# Side-chain edits in a nanobody against a ferritin/DPS domain protein

A methionine set among charged helix residues marks the site considered here, on a ferritin/DPS domain-containing protein from Gemmatimonadota. Glutamates and arginines line the site's helices, and loops form its edges. All structures and changes in binding below come from computation, not from measurement.

Target sequence: MIDALQSCREAEKEQALFYRSLAFLAEEAADAALCERLHGLHADEQHHLSRISARLLELGAAPVDLRHVRAQPASLQDWEMRAREREREEIGRYQELLGKALDHSTADLIREILQTEQHHERELGGKWTPA

Starting nanobody: QLQLVESGGGLVQPGGSLRLSCEASGSTIRIASVAWYRQAPGKQRELVAWIMADGSTIYADSVKGRFTISRDNAKNTVYLQMNSLRPEDTAIYYCAAPVRVRGGYLDHWGKGTPVTVSS

Folding the sequences together gives this model.
Amino acid sequence: MIDALQSCREAEKEQALFYRSLAFLAEEAADAALCERLHGLHADEQHHLSRISARLLELGAAPVDLRHVRAQPASLQDWEMRAREREREEIGRYQELLGKALDHSTADLIREILQTEQHHERELGGKWTPA
Amino acid sequence: QLQLVESGGGLVQPGGSLRLSCEASGSTIRIASVAWYRQAPGKQRELVAWIMADGSTIYADSVKGRFTISRDNAKNTVYLQMNSLRPEDTAIYYCAAPVRVRGGYLDHWGKGTPVTVSS
């Protein structure tokens, strides 16, 4: 359980960095609507990162150092599909974790995060996805 | 480790067709997304087509209706069927796969296969 939470926390850090870098690119491109959308996604991932960190501390574990985590160079051309793939991977990760024996507080946290990631995935790639 | 090898490029007349292949080794692509990009001289690399692990596909507007991306998991290969080729399709075509690694994602890129559309 602890190792799984540390892995989830690492993935959330990468997603947060990914959305932050994209928000910066959207700002440079003067696309205010996209910039606002990306800041919202970044904020959600930062919130998840903080919640998992707090849960690790409640369980008596120290959150591991994440300074090695980085987002690959981002592009506004393909960002939405790359984001959708990340969200789908995270959905699978959280669903697998919920299949294990978890304490009630951890399970509630993971279900809440899963709902947010599922919402993100549904909103990503709509204009690119074939019917 | 994952390696991607493109093939099928060449010289073709406008209106012609080519089928590009991206063969993966060292890992299976049935659980990964794969994309085709292209880069013309002096231009930025651009996304052409993307096929996700669940079979979903997307295309750049400039190629929609002319290009088709597909996968054959038994051969560990992704294809790009390019029909009704135009001179502006001239580029080096690359396949790429984002792979989950410790600490993030790492894009694996092939070496590219050149496509020239010219009369």

Numbering is sequential along each chain rather than by an antibody scheme, and residues belong to the binder unless marked as the target's. Each round edits the incumbent, the best design so far, and edits carry forward only when their variant replaces it.

1. M52→L alters a CDR2 residue that rests against target M81. The predicted effect is negative. The variant has no reliable pose, so the cause is uncertain, but branched leucine may fit less easily than flexible methionine.

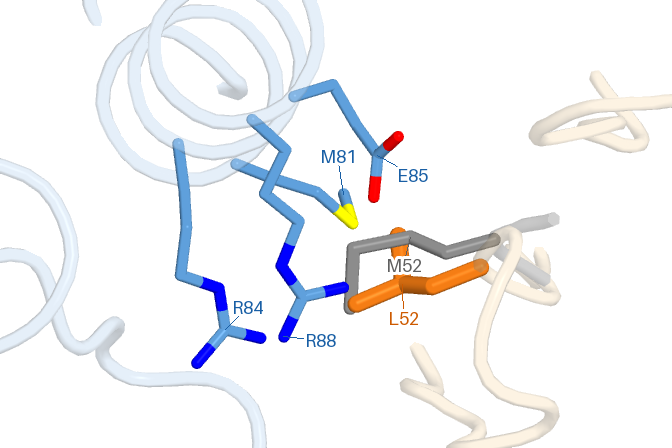
M52→L beside target M81, R84, E85 and R88, with the old side chain gray, the new one orange and target residues blue. Dashes in these pictures mark polar contacts in a single prediction; the description keeps to bonds found in a majority of the models.

2. S33→D in CDR1 comes with R102→L in CDR3. S33 grazes target E85, and R102 makes slight contact with target E10 and H68. By the model, the variant is less likely to bind. Its placement is unresolved; aspartate could repel target E85, but the two edits cannot be separated.

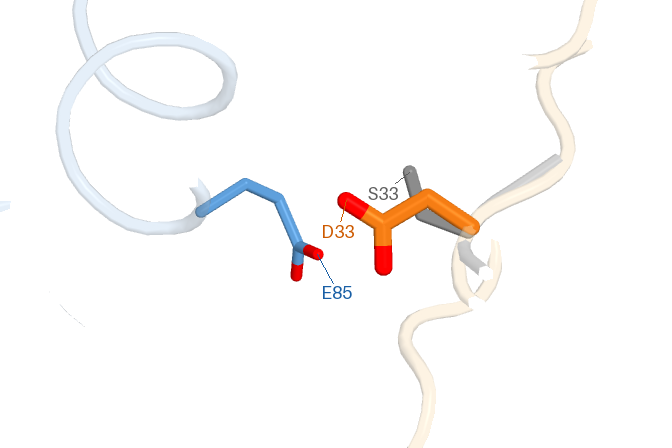
S33→D near target E85, overlaid on the earlier pose.

3. W50→E in CDR2 is paired with G103→N in CDR3. W50 lies against target M81 and R82, while the G103 backbone hydrogen-bonds to target E10 and the backbone of target R70. The modelled interaction gets weaker. No dependable structure emerges, and either lost packing or a disturbed loop could be responsible.

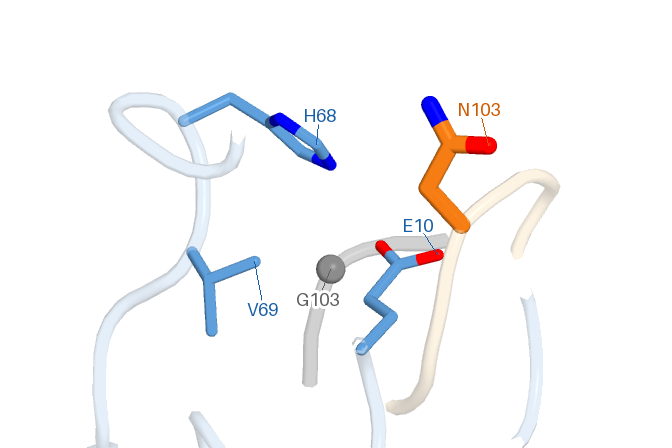
G103→N near target E10, H68 and V69, overlaid on the earlier pose.

4. W50→E is now made alone, replacing the ring that covers target M81 and R82. It is predicted to diminish binding even with G103 intact. The new contacts are uncertain, but a small charged group is probably a poor substitute for a broad aromatic surface against methionine.

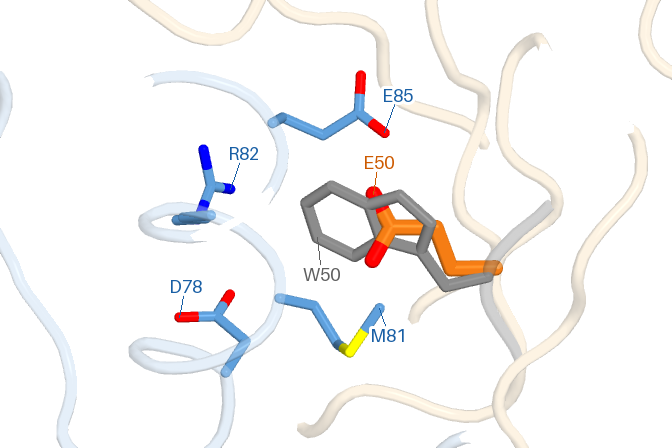
W50→E in the earlier pose, with target D78, M81, R82 and E85.

5. Y105→E changes a CDR3 tyrosine that sits against target E14, R86 and E89, hydrogen-bonding to the last and, through the backbone, to target Q72. The predicted effect is negative. The complex cannot be placed with confidence; the edit removes the ring and plausibly puts negative charge between two target glutamates.

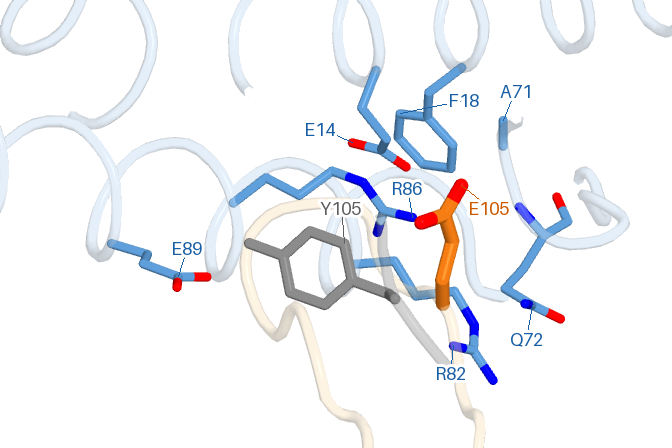
Y105→E in the earlier pose, with target E14, Q72, R86 and E89.

6. P98→N replaces a CDR3 proline that only brushes target R82. The modelled interaction gets much stronger, and the variant becomes the incumbent. N98 hydrogen-bonds to target Q72 and E85. Further hydrogen bonds link the R45 backbone to target Q77, S56 to target R88 and D107 to target Q72, and R100 no longer sits close to the like charge of target R93. The amide probably satisfies polar partners that proline cannot, and a freer backbone may help the loop settle.

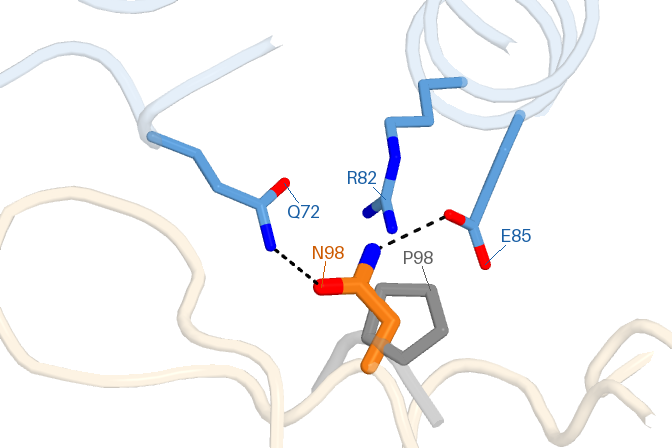
P98→N with target Q72, R82 and E85.

7. S33→K accompanies G103→F. In the incumbent, S33 hydrogen-bonds to target E85, and G103 keeps its backbone bonds to target E10 and R70. The pair is predicted to diminish binding sharply. There is no trustworthy pose, and either larger side chain could crowd a close polar contact.

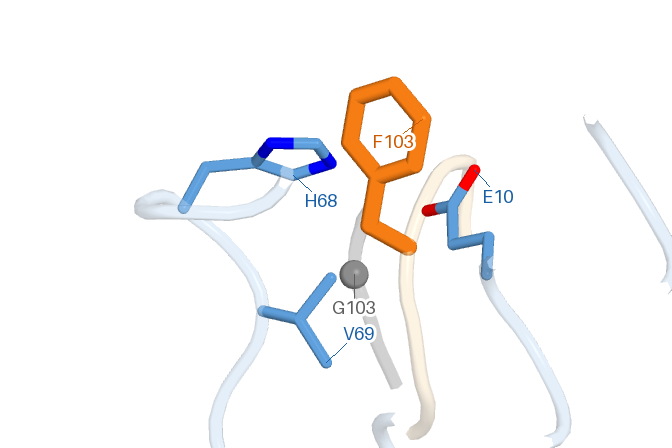
G103→F superposed on the earlier pose, near target E10, H68 and V69.

8. G103→R alone changes the glycine whose backbone meets target E10 and R70. The variant is far less likely to bind, by the model. Although arginine could in principle pair with target E10, no convincing arrangement appears. The backbone contact may depend on glycine's small size or the unusual angles it can adopt.

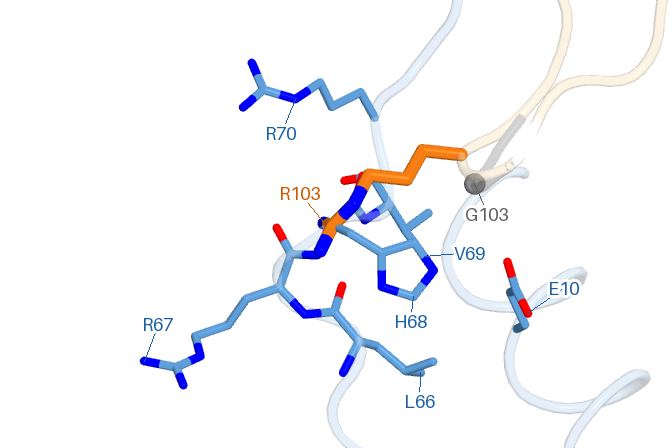
G103→R superposed on the earlier pose, near target E10, H68, V69 and R70.

9. Y105→R replaces the ring lying against target E14, R86 and E89, along with its hydrogen bond to the last. The predicted effect is strongly negative, and the binding geometry is undetermined. With both charges now disfavored here, the ring's packing seems to matter more than charge pairing.

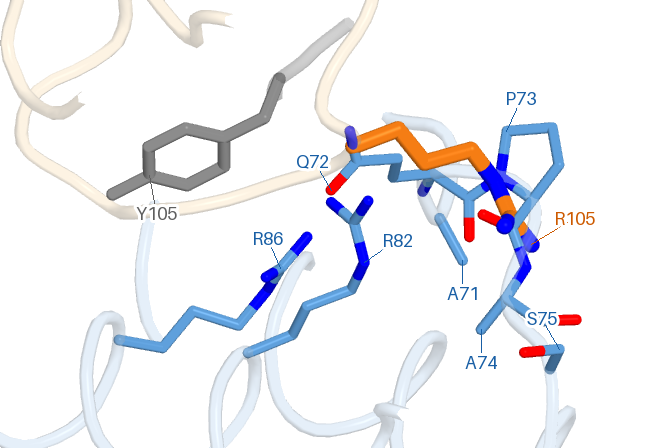
Y105→R laid onto the earlier pose, with target Q72, R82 and R86.

10. R102→L and G104→W flank G103 in CDR3. R102 leans on target H68, and G104 lightly contacts target E14 and R70. The modelled interaction gets much weaker. No firm pose shows why: tryptophan might distort the turn, or the arginine contact might be missed.

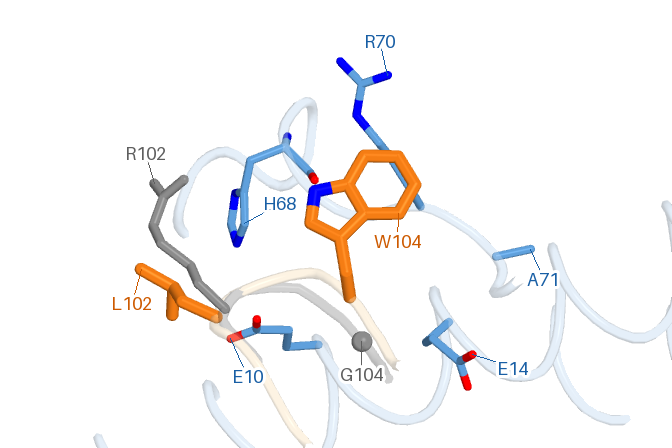
G104→W and R102→L laid onto the earlier pose, with target E10, E14, H68 and R70.

11. D54→N in CDR2 joins R100→H in CDR3. The original residues form salt bridges with target R88 and E89, respectively. A large loss of binding is predicted. The new contacts are unresolved, but both replacements are mostly or wholly neutral, which suggests that at least one of the charge pairs matters.

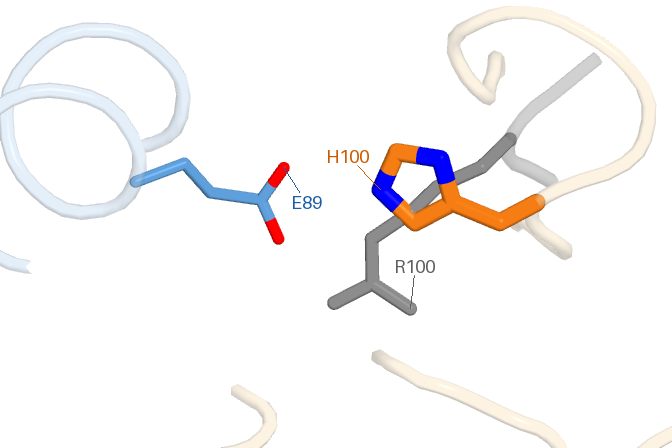
R100→H near target E89, shown in the earlier pose.

12. I58→G removes a CDR2 side chain that contacts target M81 and W128. The edit is predicted to boost binding and is carried forward. G58 just reaches target K127, while W50 gains packing against target W128 and framework L47 against target D78. W50 leaves target R82, and R45 loses its bond to target Q77. Removing bulk may let neighboring residues seat better.

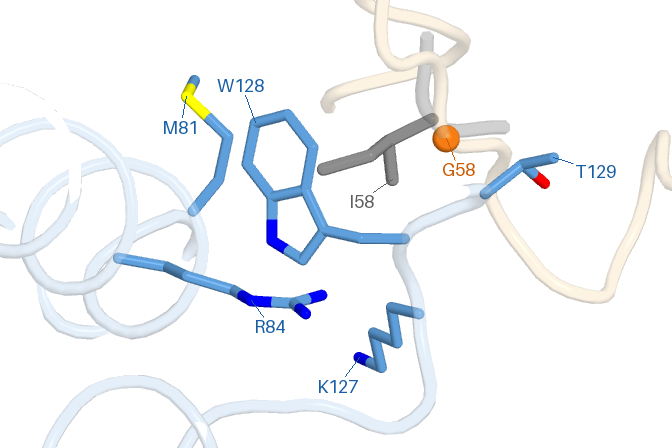
I58→G with target M81, K127 and W128.

13. Y105→F takes the hydroxyl off a ring that now lies against target E14, Q72 and R86. The model rates the variant less likely to bind. Phenylalanine keeps the same partners, so the contacts do not explain the result; the hydroxyl may simply suit these polar surroundings.

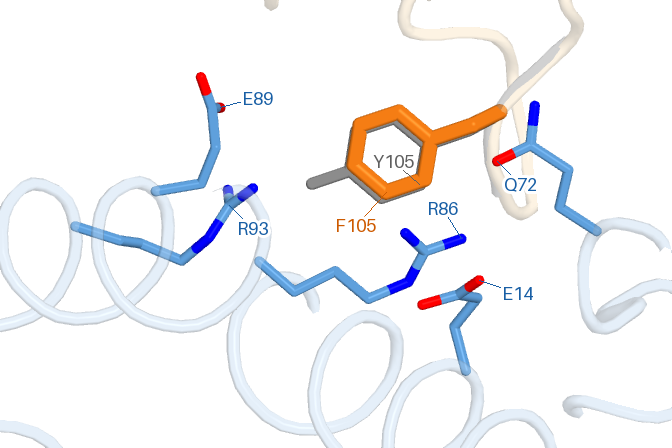
Y105→F with target E14, Q72, R86 and E89.

14. Y105→F returns with D107→T, also in CDR3. Y105 contacts target E14, Q72 and R86, while D107 hydrogen-bonds to target Q72 and forms a salt bridge with target R82. The predicted effect is strongly negative, with no reliable pose. Because Y105→F alone costs less, the aspartate's polar contacts probably matter, at least alongside phenylalanine.

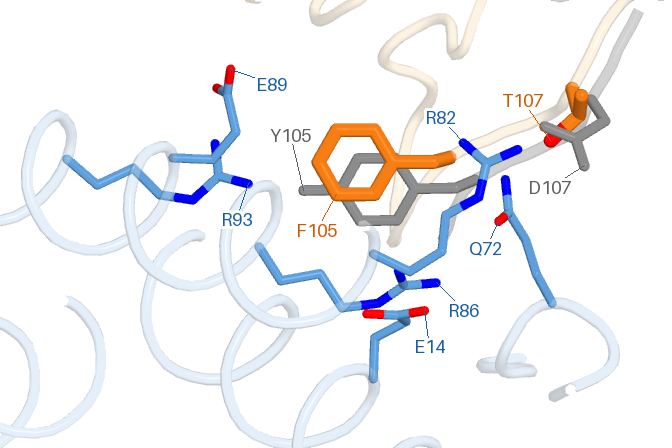
Y105→F and D107→T with target E14, Q72, R82 and R86.

15. M52→D is combined with Y105→Q. M52 now nestles against target E85, R88 and W128, and Y105 against target E14, Q72 and R86. The modelled interaction weakens greatly. The variant's position is unclear; both edits trade packing surface for smaller polar groups, and neither can be singled out.

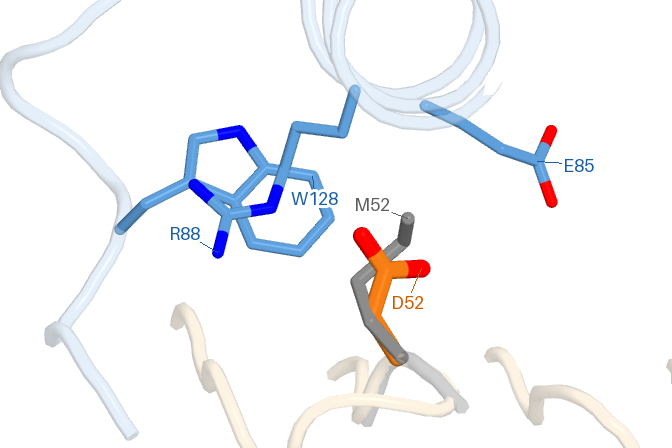
M52→D near target E85, R88 and W128, shown in the earlier pose.

16. S56→V in CDR2 comes with L106→E in CDR3. S56 rests on target P130, and L106 skims target Q72. The variant is more likely to bind, by the model, and both edits enter the incumbent. V56 lies against target R88, E106 still only skims target Q72, and S33 gains packing with target E85. Valine may suit the arginine's hydrocarbon stem, although neither edit is tested alone.

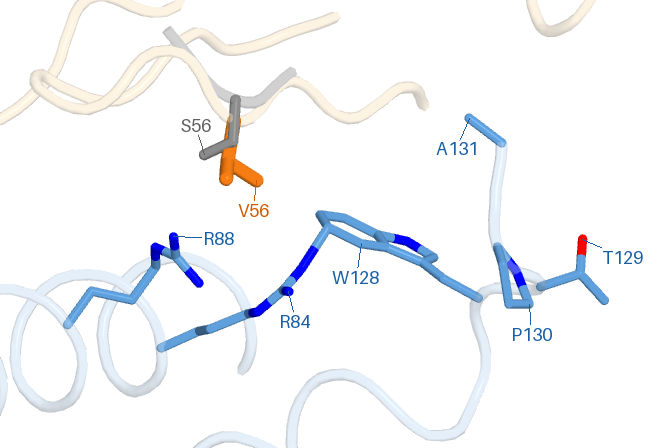
S56→V with target R84, R88, W128 and P130.

17. N98→F replaces the amide that hydrogen-bonds to target Q72 and E85 and also presses against the latter. The edit is predicted to diminish binding. F98 lies against target R82 instead, Y37 loses its hydrogen bond to that arginine, and A32 loses its packing with target E85. Y105 regains bonds to target Q72 and E89, apparently too little to offset the disrupted polar network.

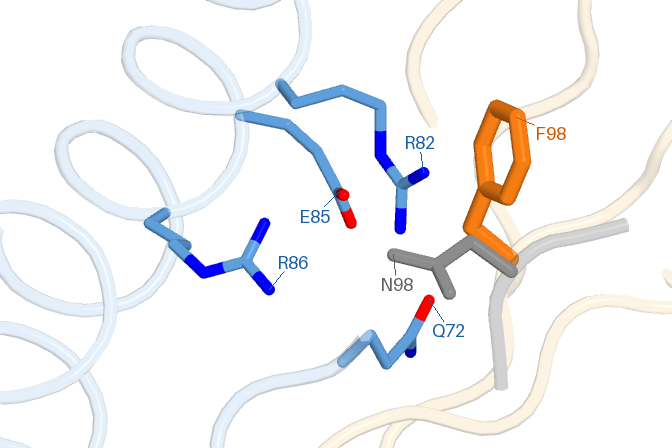
N98→F with target Q72, R82, E85 and R86.

18. Y105→W enlarges the ring that meets target E14, Q72 and R86. The modelled interaction gets weaker. Tryptophan keeps those partners, adds target E85 and E89, and hydrogen-bonds to target E14. These contacts do not account for the decline, though the larger ring may shield charged groups from water at some cost.

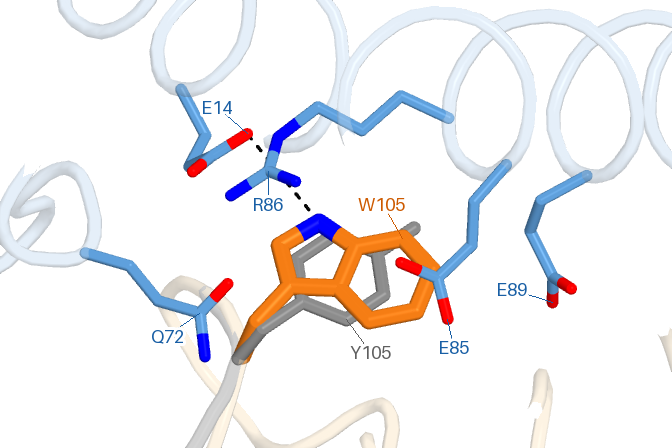
Y105→W with target E14, Q72, E85, R86 and E89.

The best design overall comes from round 16 and carries S56→V, I58→G, P98→N and L106→E. It is predicted to be far more likely to bind than the start, and its interface is modelled with confidence.

Final nanobody: QLQLVESGGGLVQPGGSLRLSCEASGSTIRIASVAWYRQAPGKQRELVAWIMADGVTGYADSVKGRFTISRDNAKNTVYLQMNSLRPEDTAIYYCAANVRVRGGYEDHWGKGTPVTVSS

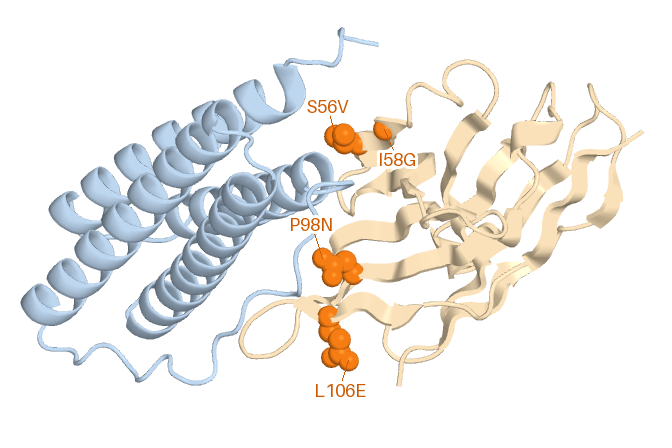
The final complex, with the target pale blue, the binder pale orange and side chains that differ from the start as orange spheres.

Against this target, the predictions favor a polar core with well-matched partners. The clearest gain comes from asparagine at 98, which bridges target Q72 and E85 as neither proline nor phenylalanine does. Around it, S33 hydrogen-bonds to target E85, and framework Y37 to target D78 and R82. D54, R100 and D107 supply opposite charges for target R88, E89 and R82, respectively, although they are probed only in paired edits.

Along the patch around target M81, R88 and W128, the predictions favor tryptophan at 50 and methionine at 52, with glycine rather than isoleucine at 58. Valine at 56 is favored together with glutamate at 106. In CDR3, they favor glycine at 103 for backbone pairing with target R70, and tyrosine at 105 over both charged and other aromatic replacements. The changes to avoid, by the model, are adding bulk at 103, replacing the rings at 50 or 105 with charges, and stripping out salt bridges. A side chain that touches more of the target is not necessarily predicted to bind better.